Biochemist: The target is a MarR family transcriptional regulator, with this sequence: MASSSTSAPTPADEDHRLIKDMVVRTLLLDVLERDIQTLDTLLLKMPEVYVLSLTRIQNEVLKEMLRLRKQMRTRGVKVLEETRGKDGIETVYLCRGYMQRFYMLWTFARNEVKKELSRHLQMDLTQT

The starting design is an 83-residue minibinder: MVEIDDEELGELLSEALNVKPLRKAALPFFRELSFGNAESKEEAIAIFRKFLRQVEDYRRKNGSSESVEKAIEISKRLIEKLQ

The predicted pose of the binder on its target:
Amino acid sequence: MASSSTSAPTPADEDHRLIKDMVVRTLLLDVLERDIQTLDTLLLKMPEVYVLSLTRIQNEVLKEMLRLRKQMRTRGVKVLEETRGKDGIETVYLCRGYMQRFYMLWTFARNEVKKELSRHLQMDLTQT
Amino acid sequence: MVEIDDEELGELLSEALNVKPLRKAALPFFRELSFGNAESKEEAIAIFRKFLRQVEDYRRKNGSSESVEKAIEISKRLIEKLQ
């Protein structure tokens, strides 16, 4: 090993990132389910194509969340409580026995969910 | 957190989401397993059995499909693995 000059993320940084990734995907699942239900109430020409497309994205997100769940289990990270307030969402979690808090403003959360959805749709949302 | 075969759980959820009326059962079921933190095998089995009953009730009322039969089969297999 000639060099190890770069600093790596700390375990706490990785735990925080893991929780953020899980929370964002939980929110994306909720958005997708709400949109699927809304599509059922509209007089669209081909609603089944749109519903199928969103359902496939839900499946992809669920698979990602299963991988995150495995990482949470391996690292001793456990979600205790989720609180949705007027201005944002808070997640309380244990990290190897220590209580930690994660918080996102709704404006930030919306942008994160939008980025994840666009990734699953293979779209560049910066050119609207 | 109880160990559950992630590949089979993913397959179960994918099959359940293909059946629109089961979506209302599938998402809360997954959330309960992920965030409700079944602390024992008995708690996890109870959560799985609740879901299995919902799928079986659906089948009884609406008939079967490939996805419904797979969801039942996988649920039973995962329950057996937990016992």

How does it sit on the target?

Structural biologist: Its first two helices lie against a mostly helical surface. Binder Leu9, Leu13, Leu17 and Phe30 cover the target's hydrophobic Leu62, Met65 and Leu66, while Phe35 rests on a neighbouring patch. Binder Asp6, Lys20, Arg23, Arg31 and Glu39 form salt bridges. These structures and all effects on binding come from a model, with no assay behind them.

Biochemist: With that design as the reference, what does S14L+F35H do?

Structural biologist: Predicted affinity is lower. Leu14 gains contact with target Lys63, but where Phe35 touches target Met22, Thr26 and Val79, His35 keeps only Val79. A smaller, more polar ring probably suits this largely nonpolar patch less well, though the two mutations cannot be judged separately.

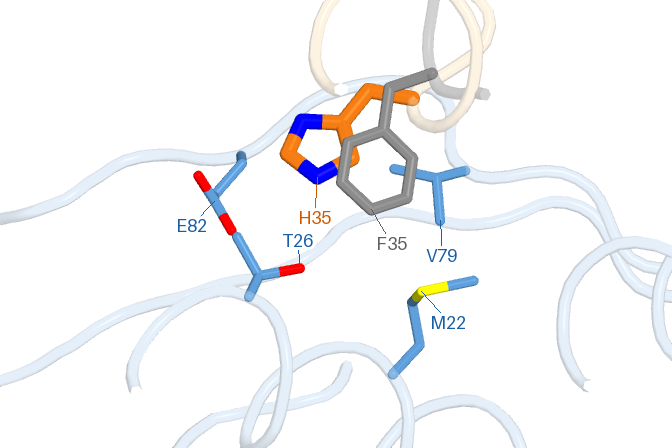
F35H, with the old side chain in gray, the new one in orange, and target Met22, Thr26, Val79 and Glu82 in blue. In every panel, a dashed line is a polar contact in that particular model; the text follows the consensus of the predictions, so the two can differ.

Biochemist: What about M1Y+L9Y?

Structural biologist: This mutant is a far poorer predicted binder. In the reference, Met1 lies against target Arg69 and Arg73, and Leu9 against target Leu66. The tyrosines may be too bulky, but the mutant cannot be placed reliably, so that remains a guess.

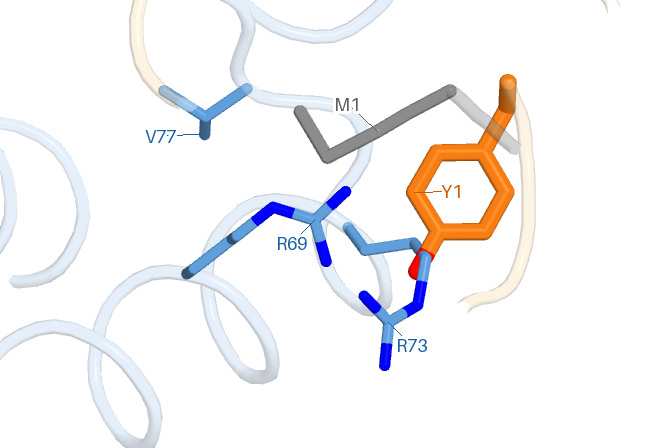
M1Y laid onto the reference pose, beside target Arg69, Arg73 and Val77.

Biochemist: And D6H+R23E?

Structural biologist: It is predicted to be strongly deleterious. Asp6 normally pairs with target Arg69 and Arg73, while Arg23 pairs with target Glu33 and hydrogen-bonds to Thr55 and Gln58. The mutant's position is uncertain, but removing one charge and reversing another plausibly spoils that complementarity.

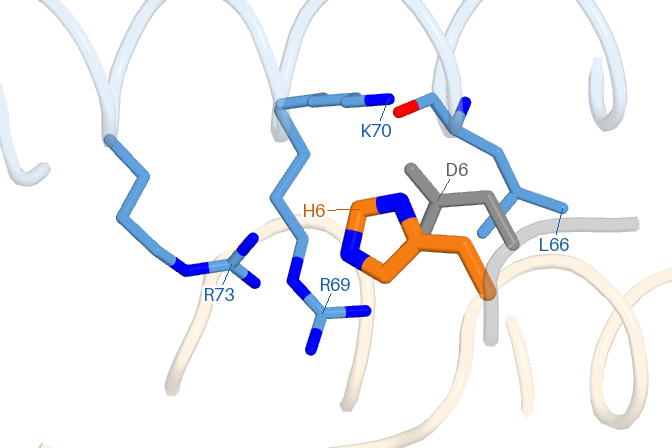
D6H with target Leu66, Arg69, Lys70 and Arg73.

Biochemist: How does L27V+L33F fare?

Structural biologist: The modelled interface deteriorates. Residue 27 shifts from target Glu33 to Gln58, and Phe33 engages target Leu66 and Arg69 more than leucine does. However, binder Asp6 loses its salt bridge to Arg69, and Arg23 its hydrogen bond to target Thr55, which may outweigh the added packing.

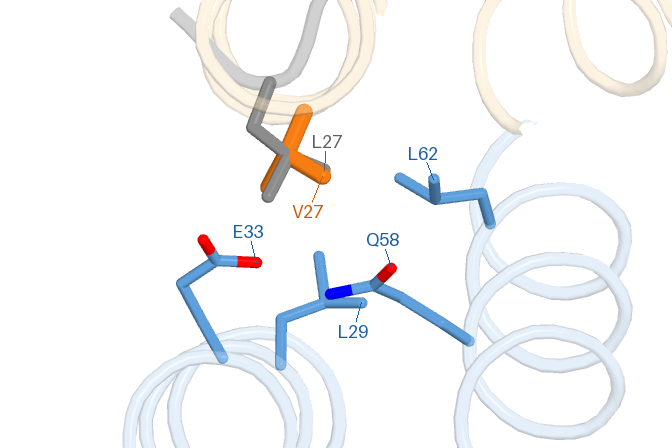
L27V among target Leu29, Glu33, Gln58 and Leu62.

Biochemist: What happens with P21G+E39D?

Structural biologist: Predicted affinity is higher, and this mutant becomes the reference. Asp39 keeps glutamate's salt bridge to target Lys78, and position 21 has no lasting contact either way. Elsewhere, binder Met1 gains target Met72, Arg23 gains target Ile36, and a backbone hydrogen bond links Leu33 to target Arg69, which loses its pairing with Asp6. Removing proline might let the second helix settle differently, but neither mutation can be credited alone.

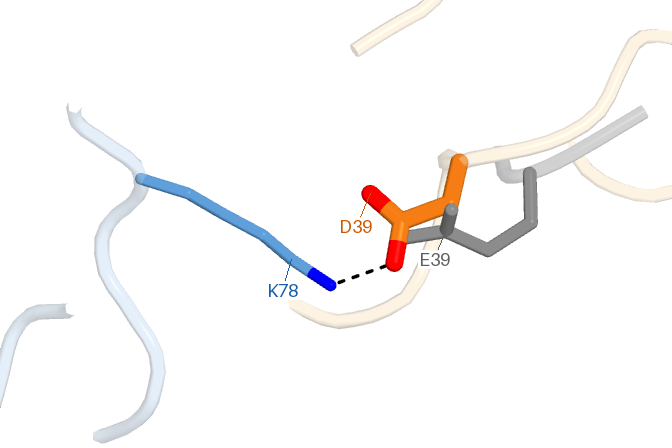
E39D beside target Lys78.

Biochemist: From there, what does I4Y+R23N do?

Structural biologist: It is predicted to destabilize the complex. Tyr4 leans on target Arg69, which isoleucine only grazes. Asn23, though, offers just a hydrogen bond to target Glu33, giving up the salt bridge and the contacts with Ile36, Thr55 and Gln58. Arginine's reach and charge are probably both missed.

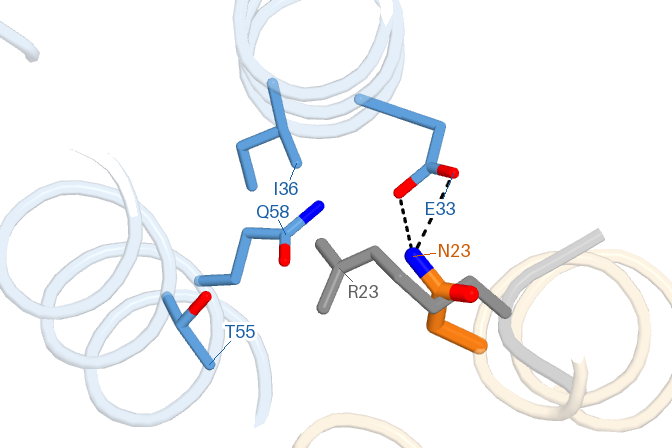
R23N with target Glu33, Ile36, Thr55 and Gln58.

Biochemist: And M1W+L17H?

Structural biologist: That is a poorer predicted binder. Trp1 extends methionine's contacts to target Val77 and Lys78, and His17 presses on target Thr55, Gln58, Asn59 and Leu62, which Leu17 now only skims. Meanwhile binder Leu13 moves from Leu62 to target Leu66, and Arg23 loses Thr55. The new contacts may displace more useful ones.

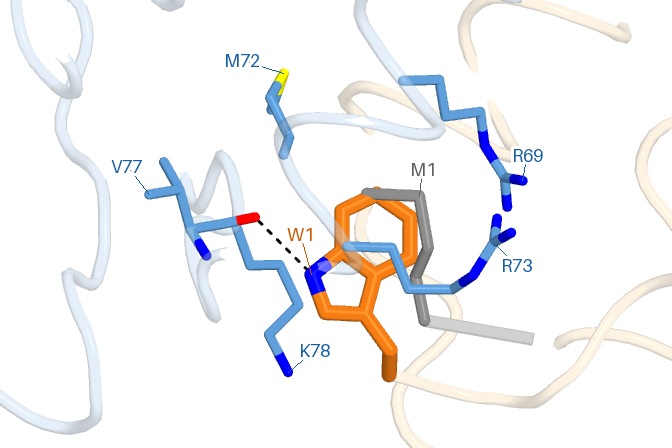
M1W with target Arg69, Met72, Arg73, Val77 and Lys78.

Biochemist: What comes of L17F+L27Q?

Structural biologist: Predicted affinity is lower. Phe17 fills out against target Leu29, Gln58 and Leu62, while residue 27 trades packing against target Glu33 for hydrogen bonds to Asp30 and the Leu29 backbone. The cost may lie elsewhere, as binder Met1 leaves target Arg69 and Met72, and Arg23 again loses target Thr55.

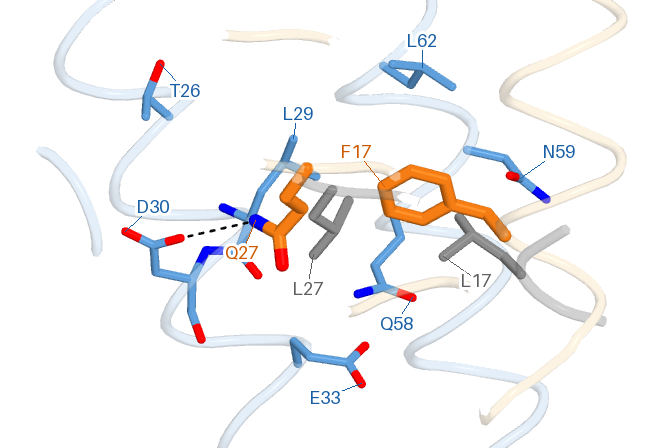
L17F+L27Q with target Leu29, Asp30, Glu33, Gln58 and Leu62.

Biochemist: How about D6Y+G36Q?

Structural biologist: The modelled interface deteriorates sharply. Tyr6 firms up aspartate's faint contacts with target Leu66 and Lys70 and hydrogen-bonds to Arg69. Gln36 loses glycine's light touch on target Lys78 and Val79, and binder Met1 and Leu13 lose packing. The ring may displace its neighbours, or the loop may need glycine's flexibility.

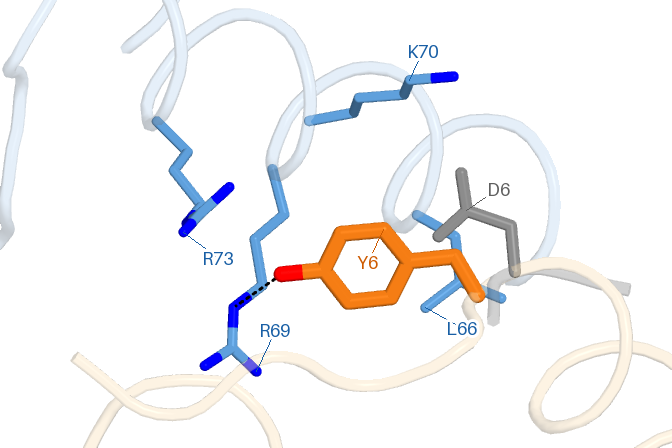
D6Y with target Leu66, Arg69, Lys70 and Arg73.

Biochemist: What does R23T+R31L give?

Structural biologist: The pair is predicted to be deleterious. Thr23 reduces arginine's network to a hydrogen bond with target Glu33. Leu31 touches target Thr26 and removes a positive charge near Arg84, but sacrifices the salt bridge to target Asp30. Nonpolar contact apparently does not repay the lost charge pairs.

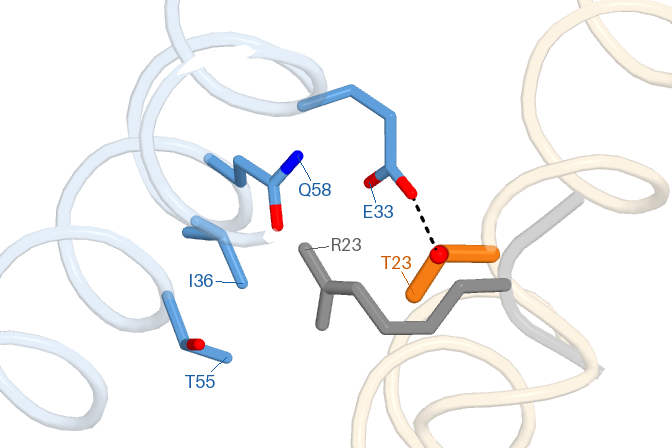
R23T with target Glu33, Ile36, Thr55 and Gln58.

Biochemist: And L13I+R23K?

Structural biologist: It is a poorer predicted binder. Ile13 meets target Leu62 just as leucine does. Lys23 keeps the hydrogen bonds to target Thr55 and Gln58 but loses Glu33 and Ile36, suggesting that an amino group cannot span what arginine's broad guanidinium can.

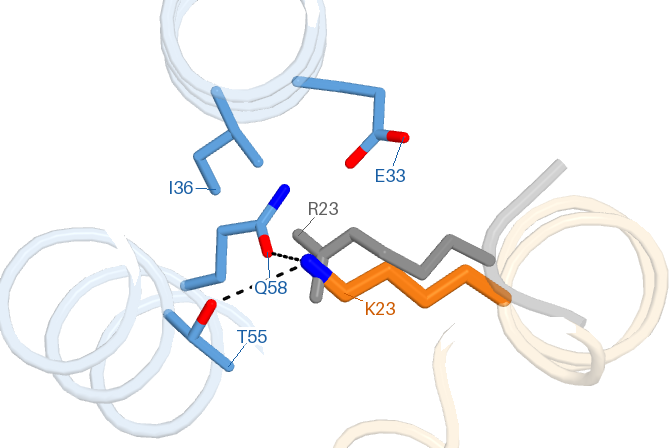
R23K with target Glu33, Ile36, Thr55 and Gln58.

Biochemist: What about G10H+E43D?

Structural biologist: This is predicted to stabilize the complex, so both mutations join the reference. Gly10 hardly reaches target Leu66, whereas His10 lies against Leu62, Lys63 and Leu66 and hydrogen-bonds to the target backbone at Asn59. Position 43 makes no persistent contact before or after. Histidine filling unused space is the likelier explanation, although no mutant isolates it.

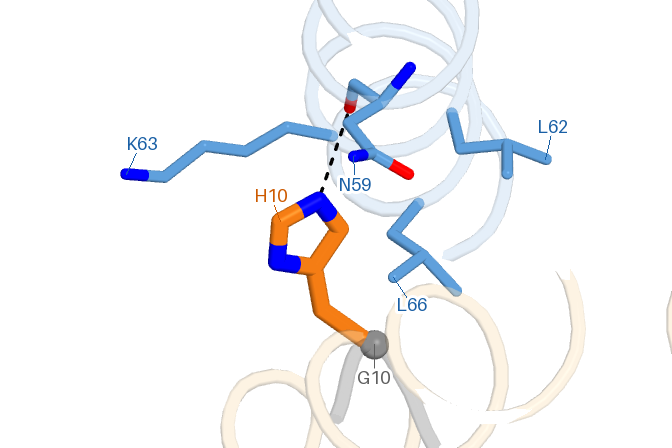
G10H with target Asn59, Leu62, Lys63 and Leu66.

Biochemist: How does K24L+S75A compare with that?

Structural biologist: It is predicted to be neutral, and the reference stays. Neither original residue engages the target consistently. Leu24 merely brushes target Gln37 and Ala75 adds no contact, which fits so little change.

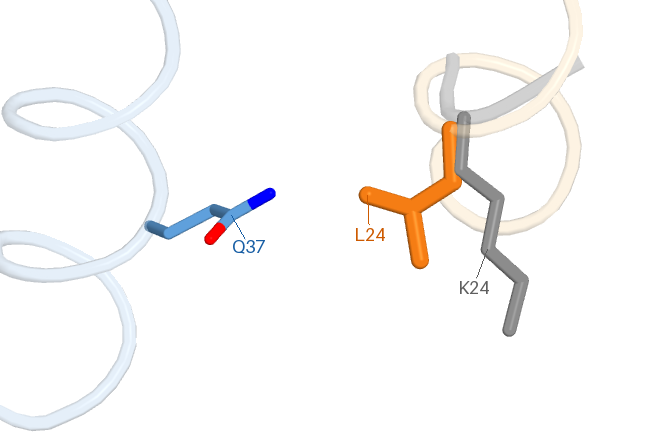
K24L near target Gln37.

Biochemist: And E3Y+R23K?

Structural biologist: Predicted affinity is lower. Tyr3 rests on target Arg73, as glutamate does. This time Lys23 holds target Glu33 and Gln58 but misses Thr55 and Ile36. In both lysine mutants only part of arginine's network survives, a plausible shared cause.

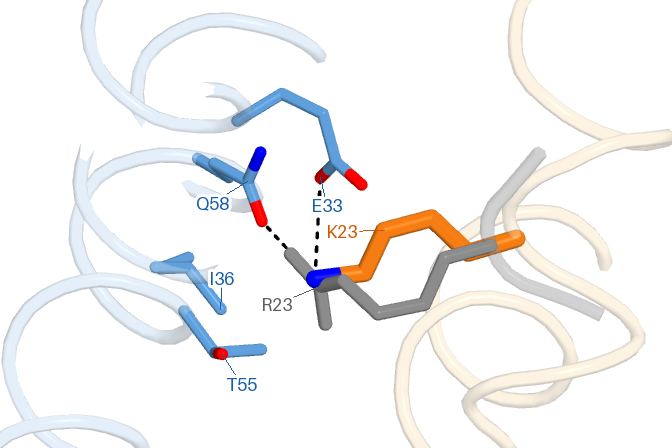
R23K beside target Glu33, Ile36, Thr55 and Gln58.

Biochemist: What is the effect of R23Y+S34E?

Structural biologist: It is predicted to destabilize the complex greatly. Tyr23 retains target Ile36 but none of arginine's polar bonds. Glu34 forms a salt bridge with target Arg69, which serine scarcely contacts, while binder Met1 comes away from target Arg69, Met72 and Arg73. Losses in both regions probably contribute.

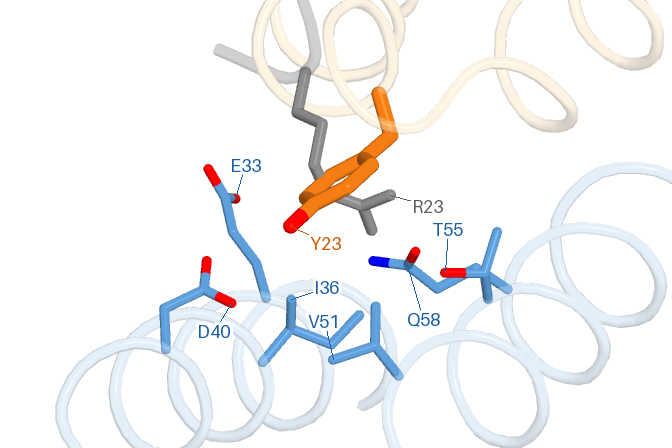
R23Y with target Glu33, Ile36, Asp40, Val51, Thr55 and Gln58.

Biochemist: How does L13V+F30I do?

Structural biologist: Predicted affinity is much lower. Val13 still meets target Leu62. Ile30 also keeps Leu62, but loses phenylalanine's contacts with target Met65 and Leu66, and binder Arg23 lets go of target Ile36, Thr55 and Gln58. Smaller, beta-branched residues may underfill the hydrophobic centre and favor the helices less.

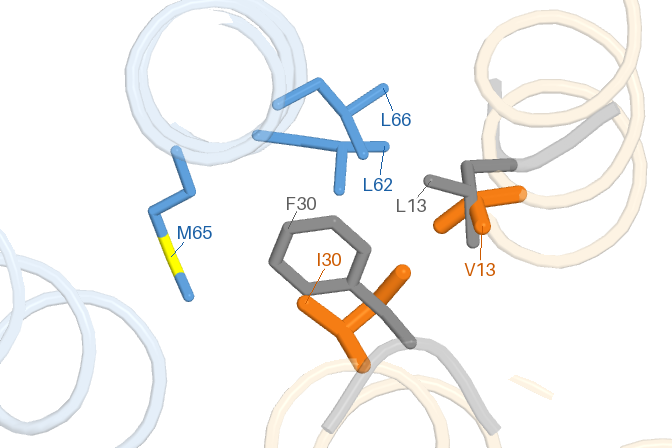
L13V+F30I with target Leu62, Met65 and Leu66.

Biochemist: What about D6E+S34F?

Structural biologist: The modelled interface deteriorates. Both mutations turn glancing contacts into closer packing, Glu6 with target Leu66 and Lys70, and Phe34 with target Met22, Met65 and Arg69. The contacts do not explain this result.

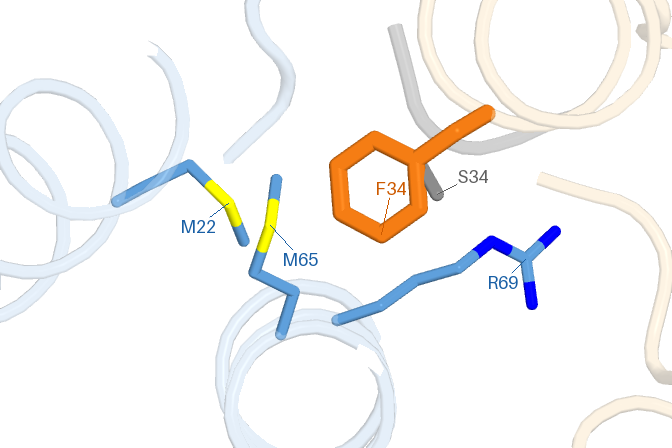
S34F with target Met22, Met65 and Arg69.

Biochemist: And S34M+N37D?

Structural biologist: Predicted affinity is about unchanged, so the reference is kept. Met34 settles against target Met22, Met65 and Arg69, going beyond serine, while Asp37 remains marginal at target Lys78. Binder Met1 loses some packing and Val2 its backbone hydrogen bond to Arg69, perhaps cancelling the gain.

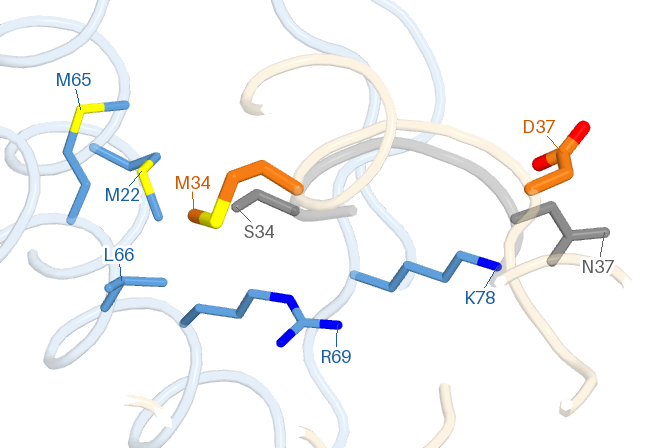
S34M+N37D with target Met22, Met65, Leu66, Arg69 and Lys78.

Biochemist: Which design is best overall?

Structural biologist: The one carrying G10H+P21G+E39D+E43D, a far better predicted binder than the start, with a confidently modelled interface. Its sequence is: MVEIDDEELHELLSEALNVKGLRKAALPFFRELSFGNADSKEDAIAIFRKFLRQVEDYRRKNGSSESVEKAIEISKRLIEKLQ

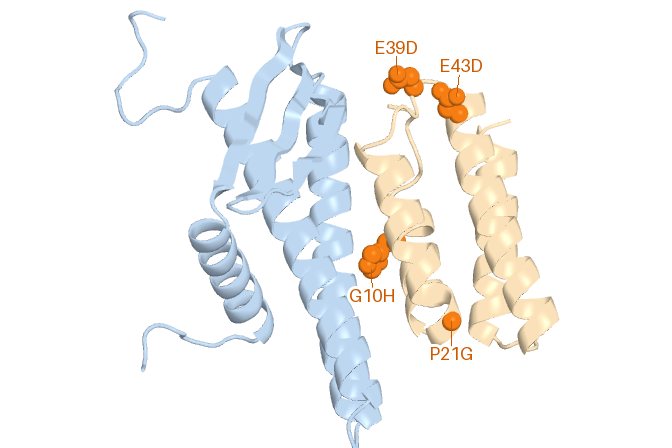
The final complex, with the target in pale blue, the binder in pale orange, and side chains that differ from the start as orange spheres.

Biochemist: So what does this target want from a binder?

Structural biologist: The predictions favor a hydrophobic centre over target Leu62, Met65 and Leu66, supplied by binder Phe30, Leu9 and Leu13, with His10 adding packing and a hydrogen bond. They favor arginine at binder position 23, joining target Glu33, Ile36, Thr55 and Gln58. Every mutant replacing it is a poorer predicted binder, even with lysine, though each carries another mutation too.

Around these, they favor a nonpolar Phe35 on target Met22 and Val79, a flexible Met1 along target Arg69, Met72 and Arg73, and complementary charges, with Lys20 facing target Asp40 and Asp39 facing target Lys78. They argue against shrinking the central side chains or placing large aromatics near the binder's N-terminus. Extra contacts are not enough in themselves, especially when they pull Met1 or Arg23 away from their partners.